Editing an antibody Fv against ribonuclease P protein component 2

The starting design is an antibody Fv that sits against a lysine-rich helix and the neighbouring loops of ribonuclease P protein component 2, from a Candidatus Woesearchaeota archaeon. All structures and outcomes here are computed, not measured, and may be mistaken.

Target: MKPLLPSLRERKRYLVYEIISNGPIQDTKTVSKTFWSAFNRYLGELGCSQAGIMILEDKYNKQNQRGVIRVNNKFVDKIIANLALIDNIDNQKTIVNTVGVSGTLKKAQGKYIAA

Starting design: VH: QVQLPESGPRLVKPSETLSLTCSVSGESINNSDYSWTWIRQHPGKGLEWIGNIWPNGSTSYSPSLKTRLTISIDTSKNQFYLRLNSATAADTAVYYCARDRFYYSKSISQMLGLDVWGQGTTVTVSS VL: DIVMTQSPLSLPVTPGEPASISCRSSQSLLDGDGDIALDWYLQKPGQSPQLLIYLASNRASGVPDRFSGSGSGTYFTLKISRVEAEDVGVYYCMQGLEEHYTFGQGTKVEIK

This is the structural model for those sequences.
Amino acid sequence: MKPLLPSLRERKRYLVYEIISNGPIQDTKTVSKTFWSAFNRYLGELGCSQAGIMILEDKYNKQNQRGVIRVNNKFVDKIIANLALIDNIDNQKTIVNTVGVSGTLKKAQGKYIAA
Amino acid sequence: QVQLPESGPRLVKPSETLSLTCSVSGESINNSDYSWTWIRQHPGKGLEWIGNIWPNGSTSYSPSLKTRLTISIDTSKNQFYLRLNSATAADTAVYYCARDRFYYSKSISQMLGLDVWGQGTTVTVSS
Amino acid sequence: DIVMTQSPLSLPVTPGEPASISCRSSQSLLDGDGDIALDWYLQKPGQSPQLLIYLASNRASGVPDRFSGSGSGTYFTLKISRVEAEDVGVYYCMQGLEEHYTFGQGTKVEIK
């Protein structure tokens, strides 16, 4: 992308989620699959494409069950709402809470995930 | 007060693994306010970011080095490490470790950048 | 990758006079929080780099106020209001917007 077209680049936000569960949730592929299923059901193909969703599986912290989703700024609230509807992951009852949102990955990691 | 000396072999043969240690003194490496970073500088050239590691072990790697690169951390020794497999002459450089400082308050976000650097160690890859 | 382009690459200066270095990024460095992810570093001869300016315009601790940074979007400037002999070295801009950081090519500042 050339700098002459900055209006075509949506601002990205890094949403930090937390999975609350009785037992551990450590399989990042199952988490991602559950999230994609929920996003597709509520946003559809066009909505998911517009939302610019990227699930950063390699940034998942198994100790506190927190991870990062990159999303276009305009879709942050919709993704928060969709995550809140997820009540089961890996055959466990869950709550998926949003801990915070940051403008870069490094800020999200420093503020909400690293410890 | 905080110091980040780099150590390791100064000469590496082609195809062997380049291995460096950064020893952190004056503070604990296990602090969520920082990530720990490797940067190199080829002879007569500018700075190149290699990658970083958080205390929880999470890493980020330069795309050009990712397939050969491992950064690891040992919080009990207060050290973090660089391993670059299959070294070539193109890996000849001065290698720096650095601390990437993040500081947040409720009303402002502060990121102070790479605020502490080691003295650098020269590594030559040559037969 | 975000490409960082500095100008000039070599800057002969006269002590006591102003100097200016520019840096251009291939895309906006405005992050999702409204911060400008642009740093300036100085590497004096024979030394490790040191942080001068973070978030485009904030001086790091101990940096004299003759150094100032400005800019937004894709174009940034480092100014030295009155150059001193101790200011010689190579100046680098760096983007901190993306997961992997990239530096400009460097601007070598030296006394005429």

Binder residues carry H: or L: for the heavy or light chain, and target residues have no prefix. Numbering is sequential along each chain.

From CDR-L1, L:Asp31, L:Asp33 and L:Asp35 form salt bridges with Lys107, and L:Asp33 also pairs with Arg13. In CDR-L3, L:Glu99 pairs with Lys59. Aromatic residues line the helix, with H:Trp54, H:Phe102 and L:Tyr101 against Lys106 and H:Tyr104 against Lys111. Each trial edits the best design so far, called the template, and is judged against it.

Trial 1 combines H:S58A, L:D31N and L:E98D. H:Ser58 in CDR-H2 hydrogen-bonds to Gln109, L:Asp31 touches Arg11, Gly103 and Thr104 besides Lys107, and L:Glu98 in CDR-L3 has no steady partner. The result is a large predicted loss. The variant cannot be placed reliably, so its contacts offer no explanation, though the missing charge beside Lys107 is a suspect.

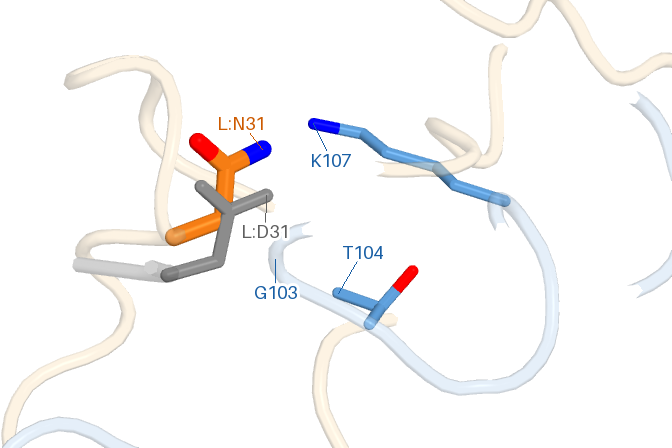
L:D31N, overlaid on the earlier pose, with the old side chain gray, the new one orange, and target Gly103, Thr104 and Lys107 blue. In every panel, a dashed line is a polar contact in that particular model; some don't hold up in repeat predictions, and the text doesn't count them.

Trial 2 makes L:A37E in CDR-L1, where the alanine has no lasting target contact. This is predicted to be helpful, and the edit enters the template. The glutamate reaches Thr104. It probably helps by filling space and bringing more negative charge near Lys107.

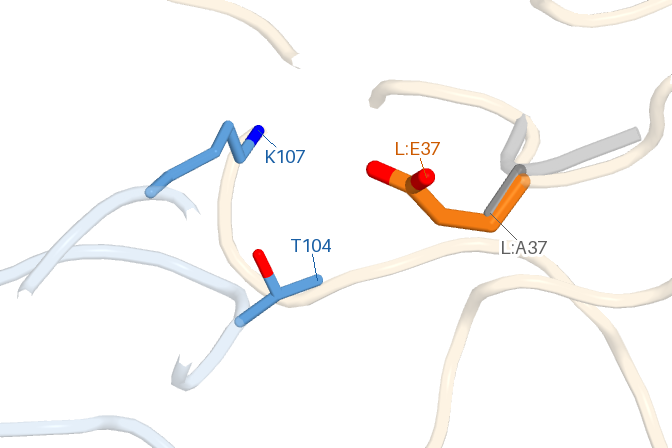
L:A37E with target Thr104 and Lys107.

Trial 3 pairs H:F102D in CDR-H3 with L:S28Y in CDR-L1. In this template H:Phe102 lies against Lys107, Gly110 and Lys111, while L:Ser28 grazes Ser7. The modelled interaction gets weaker, and both edits are dropped. The aspartate touches Lys106 without a salt bridge, the tyrosine only brushes Pro3 and Pro6, and H:Met111 leaves Lys106. Lysines have long hydrocarbon stems, which a ring may cover better than a short acid can.

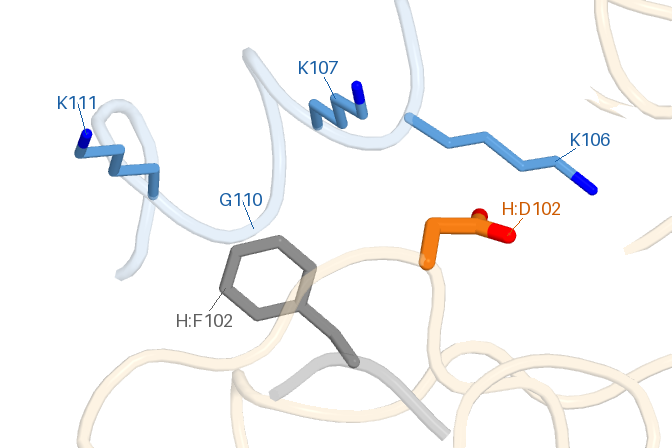
H:F102D with target Lys106, Lys107, Gly110 and Lys111.

Trial 4 makes H:W54Y in CDR-H2. The tryptophan spans Lys106, Gln109, Gly110 and Ala114, and hydrogen-bonds to Gln109. A predicted loss follows, so it stays. Tyrosine keeps the hydrogen bond but touches only Gln109, and CDR-H3 contacts rearrange. The breadth of the indole ring seems to be what matters.

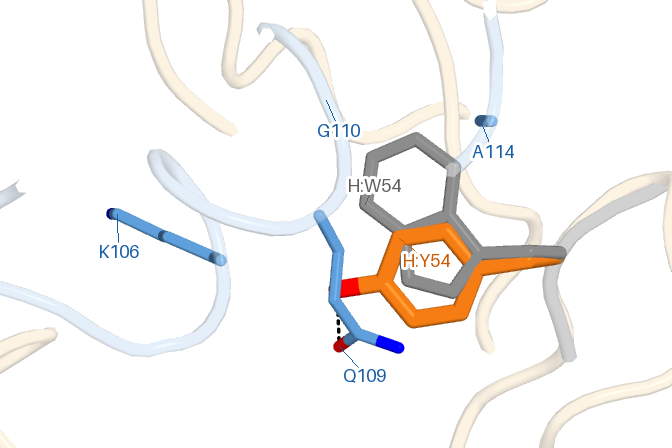
H:W54Y with target Lys106, Gln109, Gly110 and Ala114.

Trial 5 makes L:D35S, replacing an aspartate paired with Lys107. The edit is predicted to be very harmful and is discarded. No dependable pose emerges, but with nothing else changed, the likeliest cause is that neutral serine cannot replace the salt bridge.

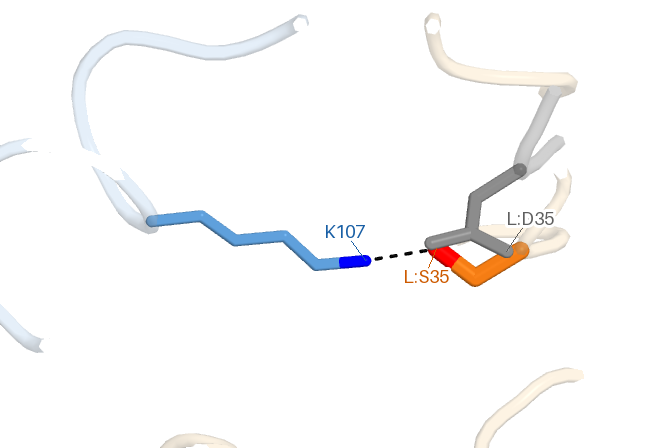
L:D35S with target Lys107.

Trial 6 joins H:S32K in CDR-H1 with H:D100E in CDR-H3. The serine rests on Ala114, and the aspartate just reaches Lys106. The modelled interaction gets stronger, and both edits are kept. Neither new side chain holds a steady contact. Elsewhere, H:Asn52 meets Lys106, H:Asn56 meets Ala114 and framework H:Lys66 pairs with Asp58, while H:Ser58 loses its bond to Gln109. The benefit looks indirect, perhaps a resettling of the heavy chain, and cannot be assigned to either edit.

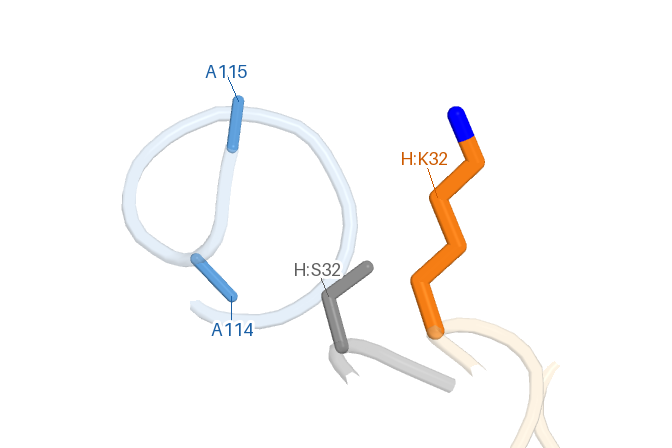
H:S32K with target Ala114 and Ala115.

Trial 7 brings H:S58D, H:S109Y and L:E99L. H:Ser58 now skims Gln109 and Ile113, and H:Ser109 in CDR-H3 has a backbone hydrogen bond with Lys107. L:Glu99 pairs with Lys59 and contacts Leu105 and Lys106, though it lies near the like-charged Asp58. Together they give a large predicted loss, leaving the template unchanged. The aspartate makes little contact, and the tyrosine covers Lys107, Gly110 and Lys111 as H:Phe102 loses those lysines. The leucine retains only Leu105. Losing the Lys59 salt bridge may outweigh any relief from repulsion.

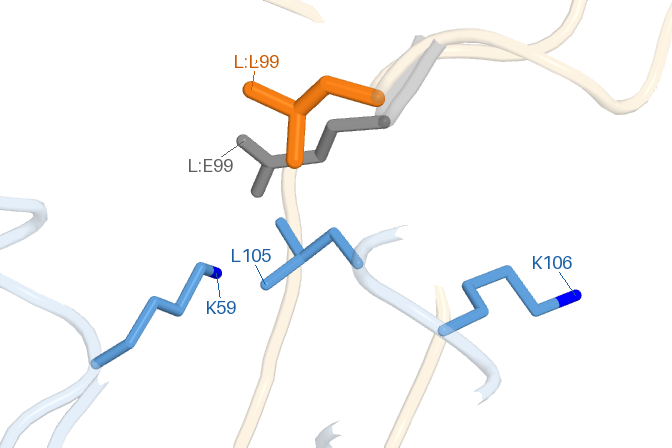
L:E99L with target Lys59, Leu105 and Lys106.

Trial 8 makes L:D31G, L:D33E and L:Y101Q. Both aspartates contact Gly103 and pair with Lys107, L:Asp33 also holds Arg13 and Ser102, and the CDR-L3 tyrosine leans on Lys106. The modelled interaction gets much weaker, so none is kept. Glutamine still contacts Lys106 and adds a hydrogen bond, but glycine merely grazes Arg11. Glutamate keeps Lys107 while losing Arg13 and the bond to the Gly103 backbone. Disruption of CDR-L1 is a plausible cause, suggesting that side-chain length matters along with charge.

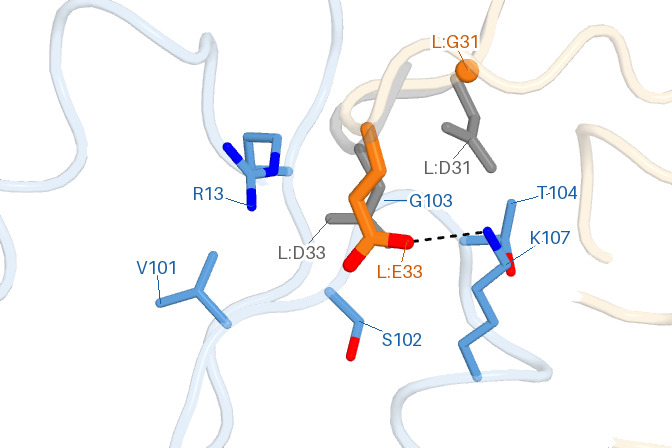
L:D33E and L:D31G with target Arg13, Ser102, Gly103, Thr104 and Lys107.

Trial 9 combines H:S58T, H:T59Y and H:Y104F. H:Ser58 lightly touches Gln109 and Ile113, H:Thr59 has a backbone hydrogen bond with Lys59, and H:Tyr104 in CDR-H3 rests on Lys111. This is a predicted gain, and the variant becomes the template. H:Thr58 settles against Gln109, which H:Ser60 now hydrogen-bonds, while H:Tyr59 hardly engages. H:Phe104 spreads over Lys107, Gly110 and Lys111, and H:Phe102 shifts to Lys106. Better packing along the helix is the likely reason, though the edits are not separated.

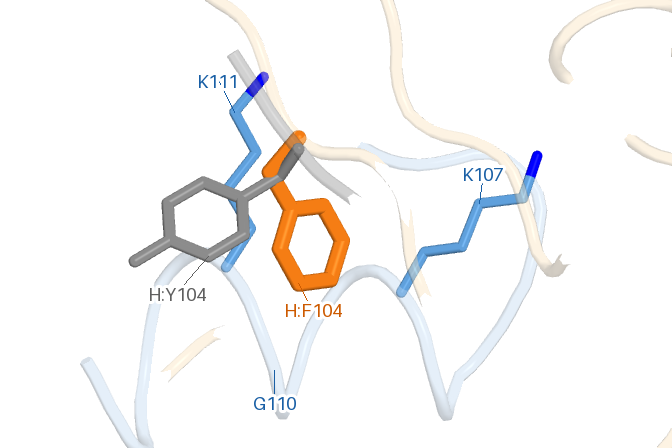
H:Y104F with target Lys107, Gly110 and Lys111.

Trial 10 pairs H:N56V in CDR-H2 with L:D33H. The asparagine bonds to the Ile113 backbone and touches Ala114, and the aspartate bridges Arg13 and Lys107. The pair is predicted to be very harmful and is set aside. Valine keeps only Ala114. Histidine still touches Ser102 and bonds to Gly103, but both salt bridges vanish. A mostly neutral ring probably suits this basic patch poorly, and the lost Ile113 bond may add to the cost.

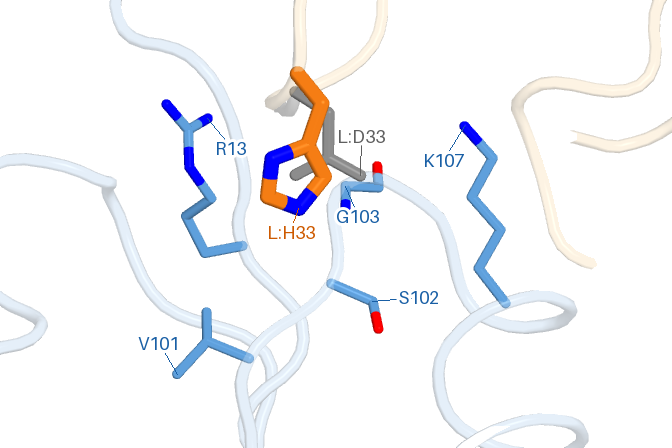
L:D33H with target Arg13, Ser102, Gly103 and Lys107.

Trial 11 makes H:T58S and H:F102W, at residues lying against Gln109 and Lys106 respectively. The predicted loss is large, and the template stands. Serine still touches Gln109, and tryptophan reaches Lys106 and Lys107. However, H:Trp54 loses Ala114, H:Asn56 loses its Ile113 bond and H:Phe104 loses Lys107. The bulkier ring may displace its neighbours, although removing the threonine methyl could also contribute.

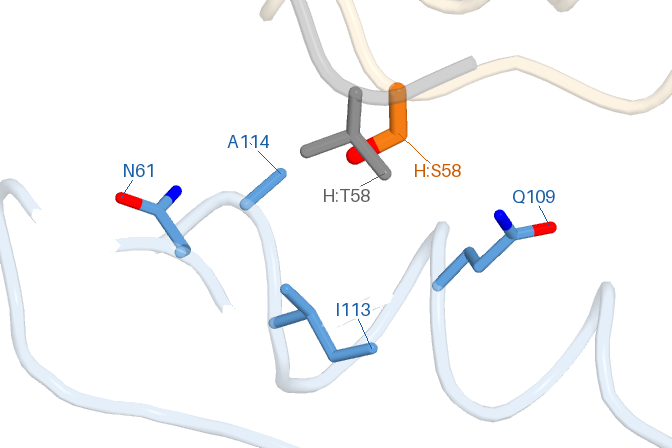
H:T58S with target Asn61, Gln109, Ile113 and Ala114.

Trial 12 couples H:N52L in CDR-H2 with L:D31N. H:Asn52 touches Lys106, while L:Asp31 lies on Gly103 and Thr104 and pairs with Lys107. The modelled interaction gets far weaker, and neither edit is retained. Leucine preserves the Lys106 contact, but the new asparagine keeps only Thr104. L:Asp35 and L:Glu37, both paired with Lys107 in the template, lose their salt bridges too. As in trial 1, neutralising L:Asp31 is the suspect, and it may unsettle the whole acidic cluster.

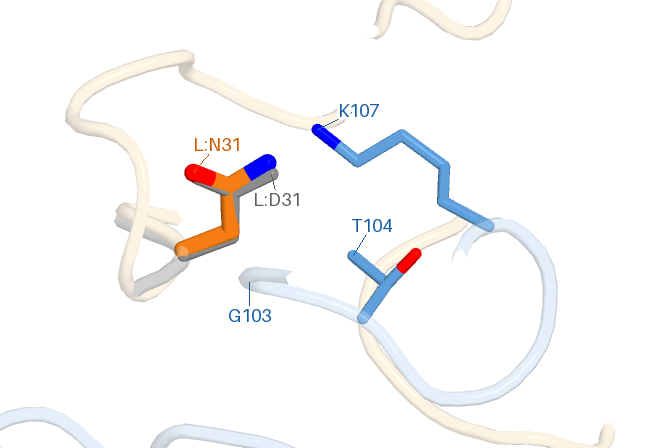
L:D31N with target Gly103, Thr104 and Lys107.

Trial 13 makes H:Y59T and H:K106E. The tyrosine brushes Lys59 and Gln109, and H:Lys106 in CDR-H3 only just meets the target's Lys111. The edits are predicted to be harmless but no real help, so the template remains. The new residues make backbone hydrogen bonds with Lys59 and Lys111 respectively, while H:Ser60 loses its Gln109 bond and L:Leu30 leaves Arg11. These exchanges may simply cancel.

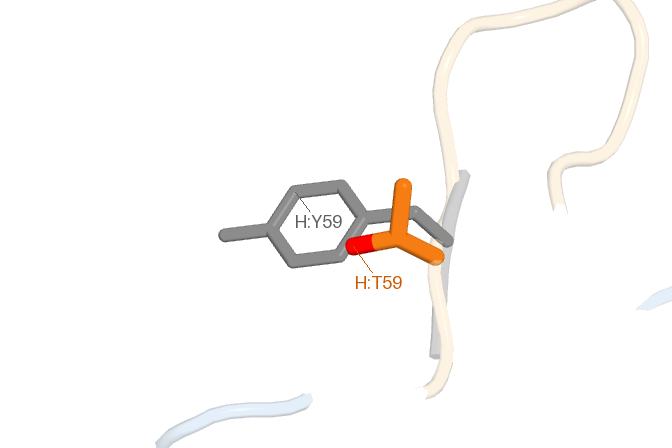
H:Y59T, with no target residue near enough to draw.

Trial 14 combines H:M111D, L:G32I and L:E99Q. The CDR-H3 methionine lies across Thr104, Lys106 and Lys107, the CDR-L1 glycine makes backbone hydrogen bonds with Arg13 and Gly103, and the glutamate pairs with Lys59. The outcome is a large predicted loss, and the edits are dropped. The pose shifts, and the aspartate finds no steady partner. Isoleucine touches Arg13 and Gly103 without the hydrogen bonds, and glutamine keeps only Leu105. Lost packing, backbone bonding and charge pairing could each be responsible.

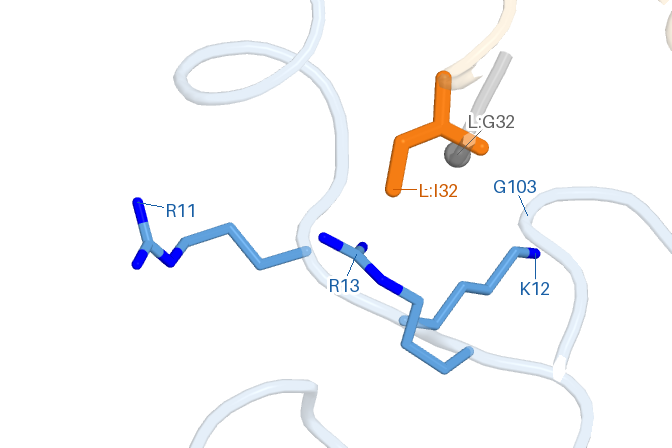
L:G32I with target Arg11, Lys12, Arg13 and Gly103.

The best design is the template from trial 9, a large predicted gain over the start with a confidently modelled interface. It carries H:S32K, H:S58T, H:T59Y, H:D100E, H:Y104F and L:A37E.

Final design: VH: QVQLPESGPRLVKPSETLSLTCSVSGESINNKDYSWTWIRQHPGKGLEWIGNIWPNGTYSYSPSLKTRLTISIDTSKNQFYLRLNSATAADTAVYYCARERFYFSKSISQMLGLDVWGQGTTVTVSS VL: DIVMTQSPLSLPVTPGEPASISCRSSQSLLDGDGDIELDWYLQKPGQSPQLLIYLASNRASGVPDRFSGSGSGTYFTLKISRVEAEDVGVYYCMQGLEEHYTFGQGTKVEIK

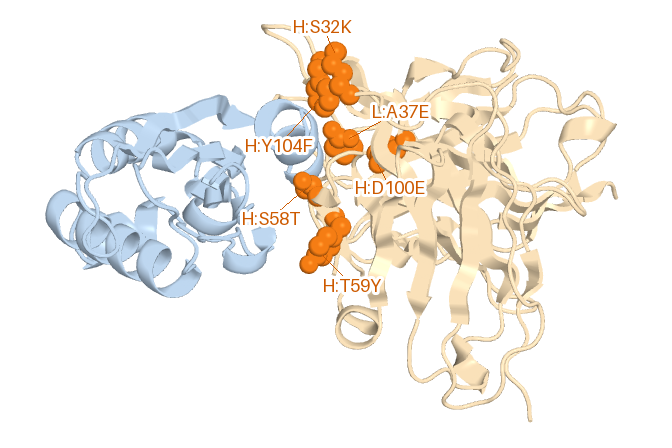
The final complex, with the target pale blue, the binder pale orange and side chains that differ from the start as orange spheres.

Against this target, the predictions favor an acidic CDR-L1 around Lys107, made of L:Asp31, L:Asp33, L:Asp35 and L:Glu37, with L:Asp33 also reaching Arg13 and L:Gly32 bonding through its backbone. Single edits support L:Asp35 and L:Glu37, while the evidence for the others comes from combinations. Combined edits likewise favor keeping L:Glu99 opposite Lys59.

Along the helix, the predictions favor broad, largely nonpolar side chains: H:Trp54 over Gln109, Gly110 and Ala114, and H:Phe102, H:Phe104 and H:Met111 against the lysines. Smaller polar residues, H:Asn56, H:Thr58 and H:Ser60, suit the edge at Gln109 and Ile113, while H:Tyr59 and H:Lys106 appear tolerant of change. The changes to avoid, on these predictions, are neutralising the light-chain acids that form salt bridges, resizing the well-seated rings, and replacing nonpolar packing residues with acids merely because lysines are nearby.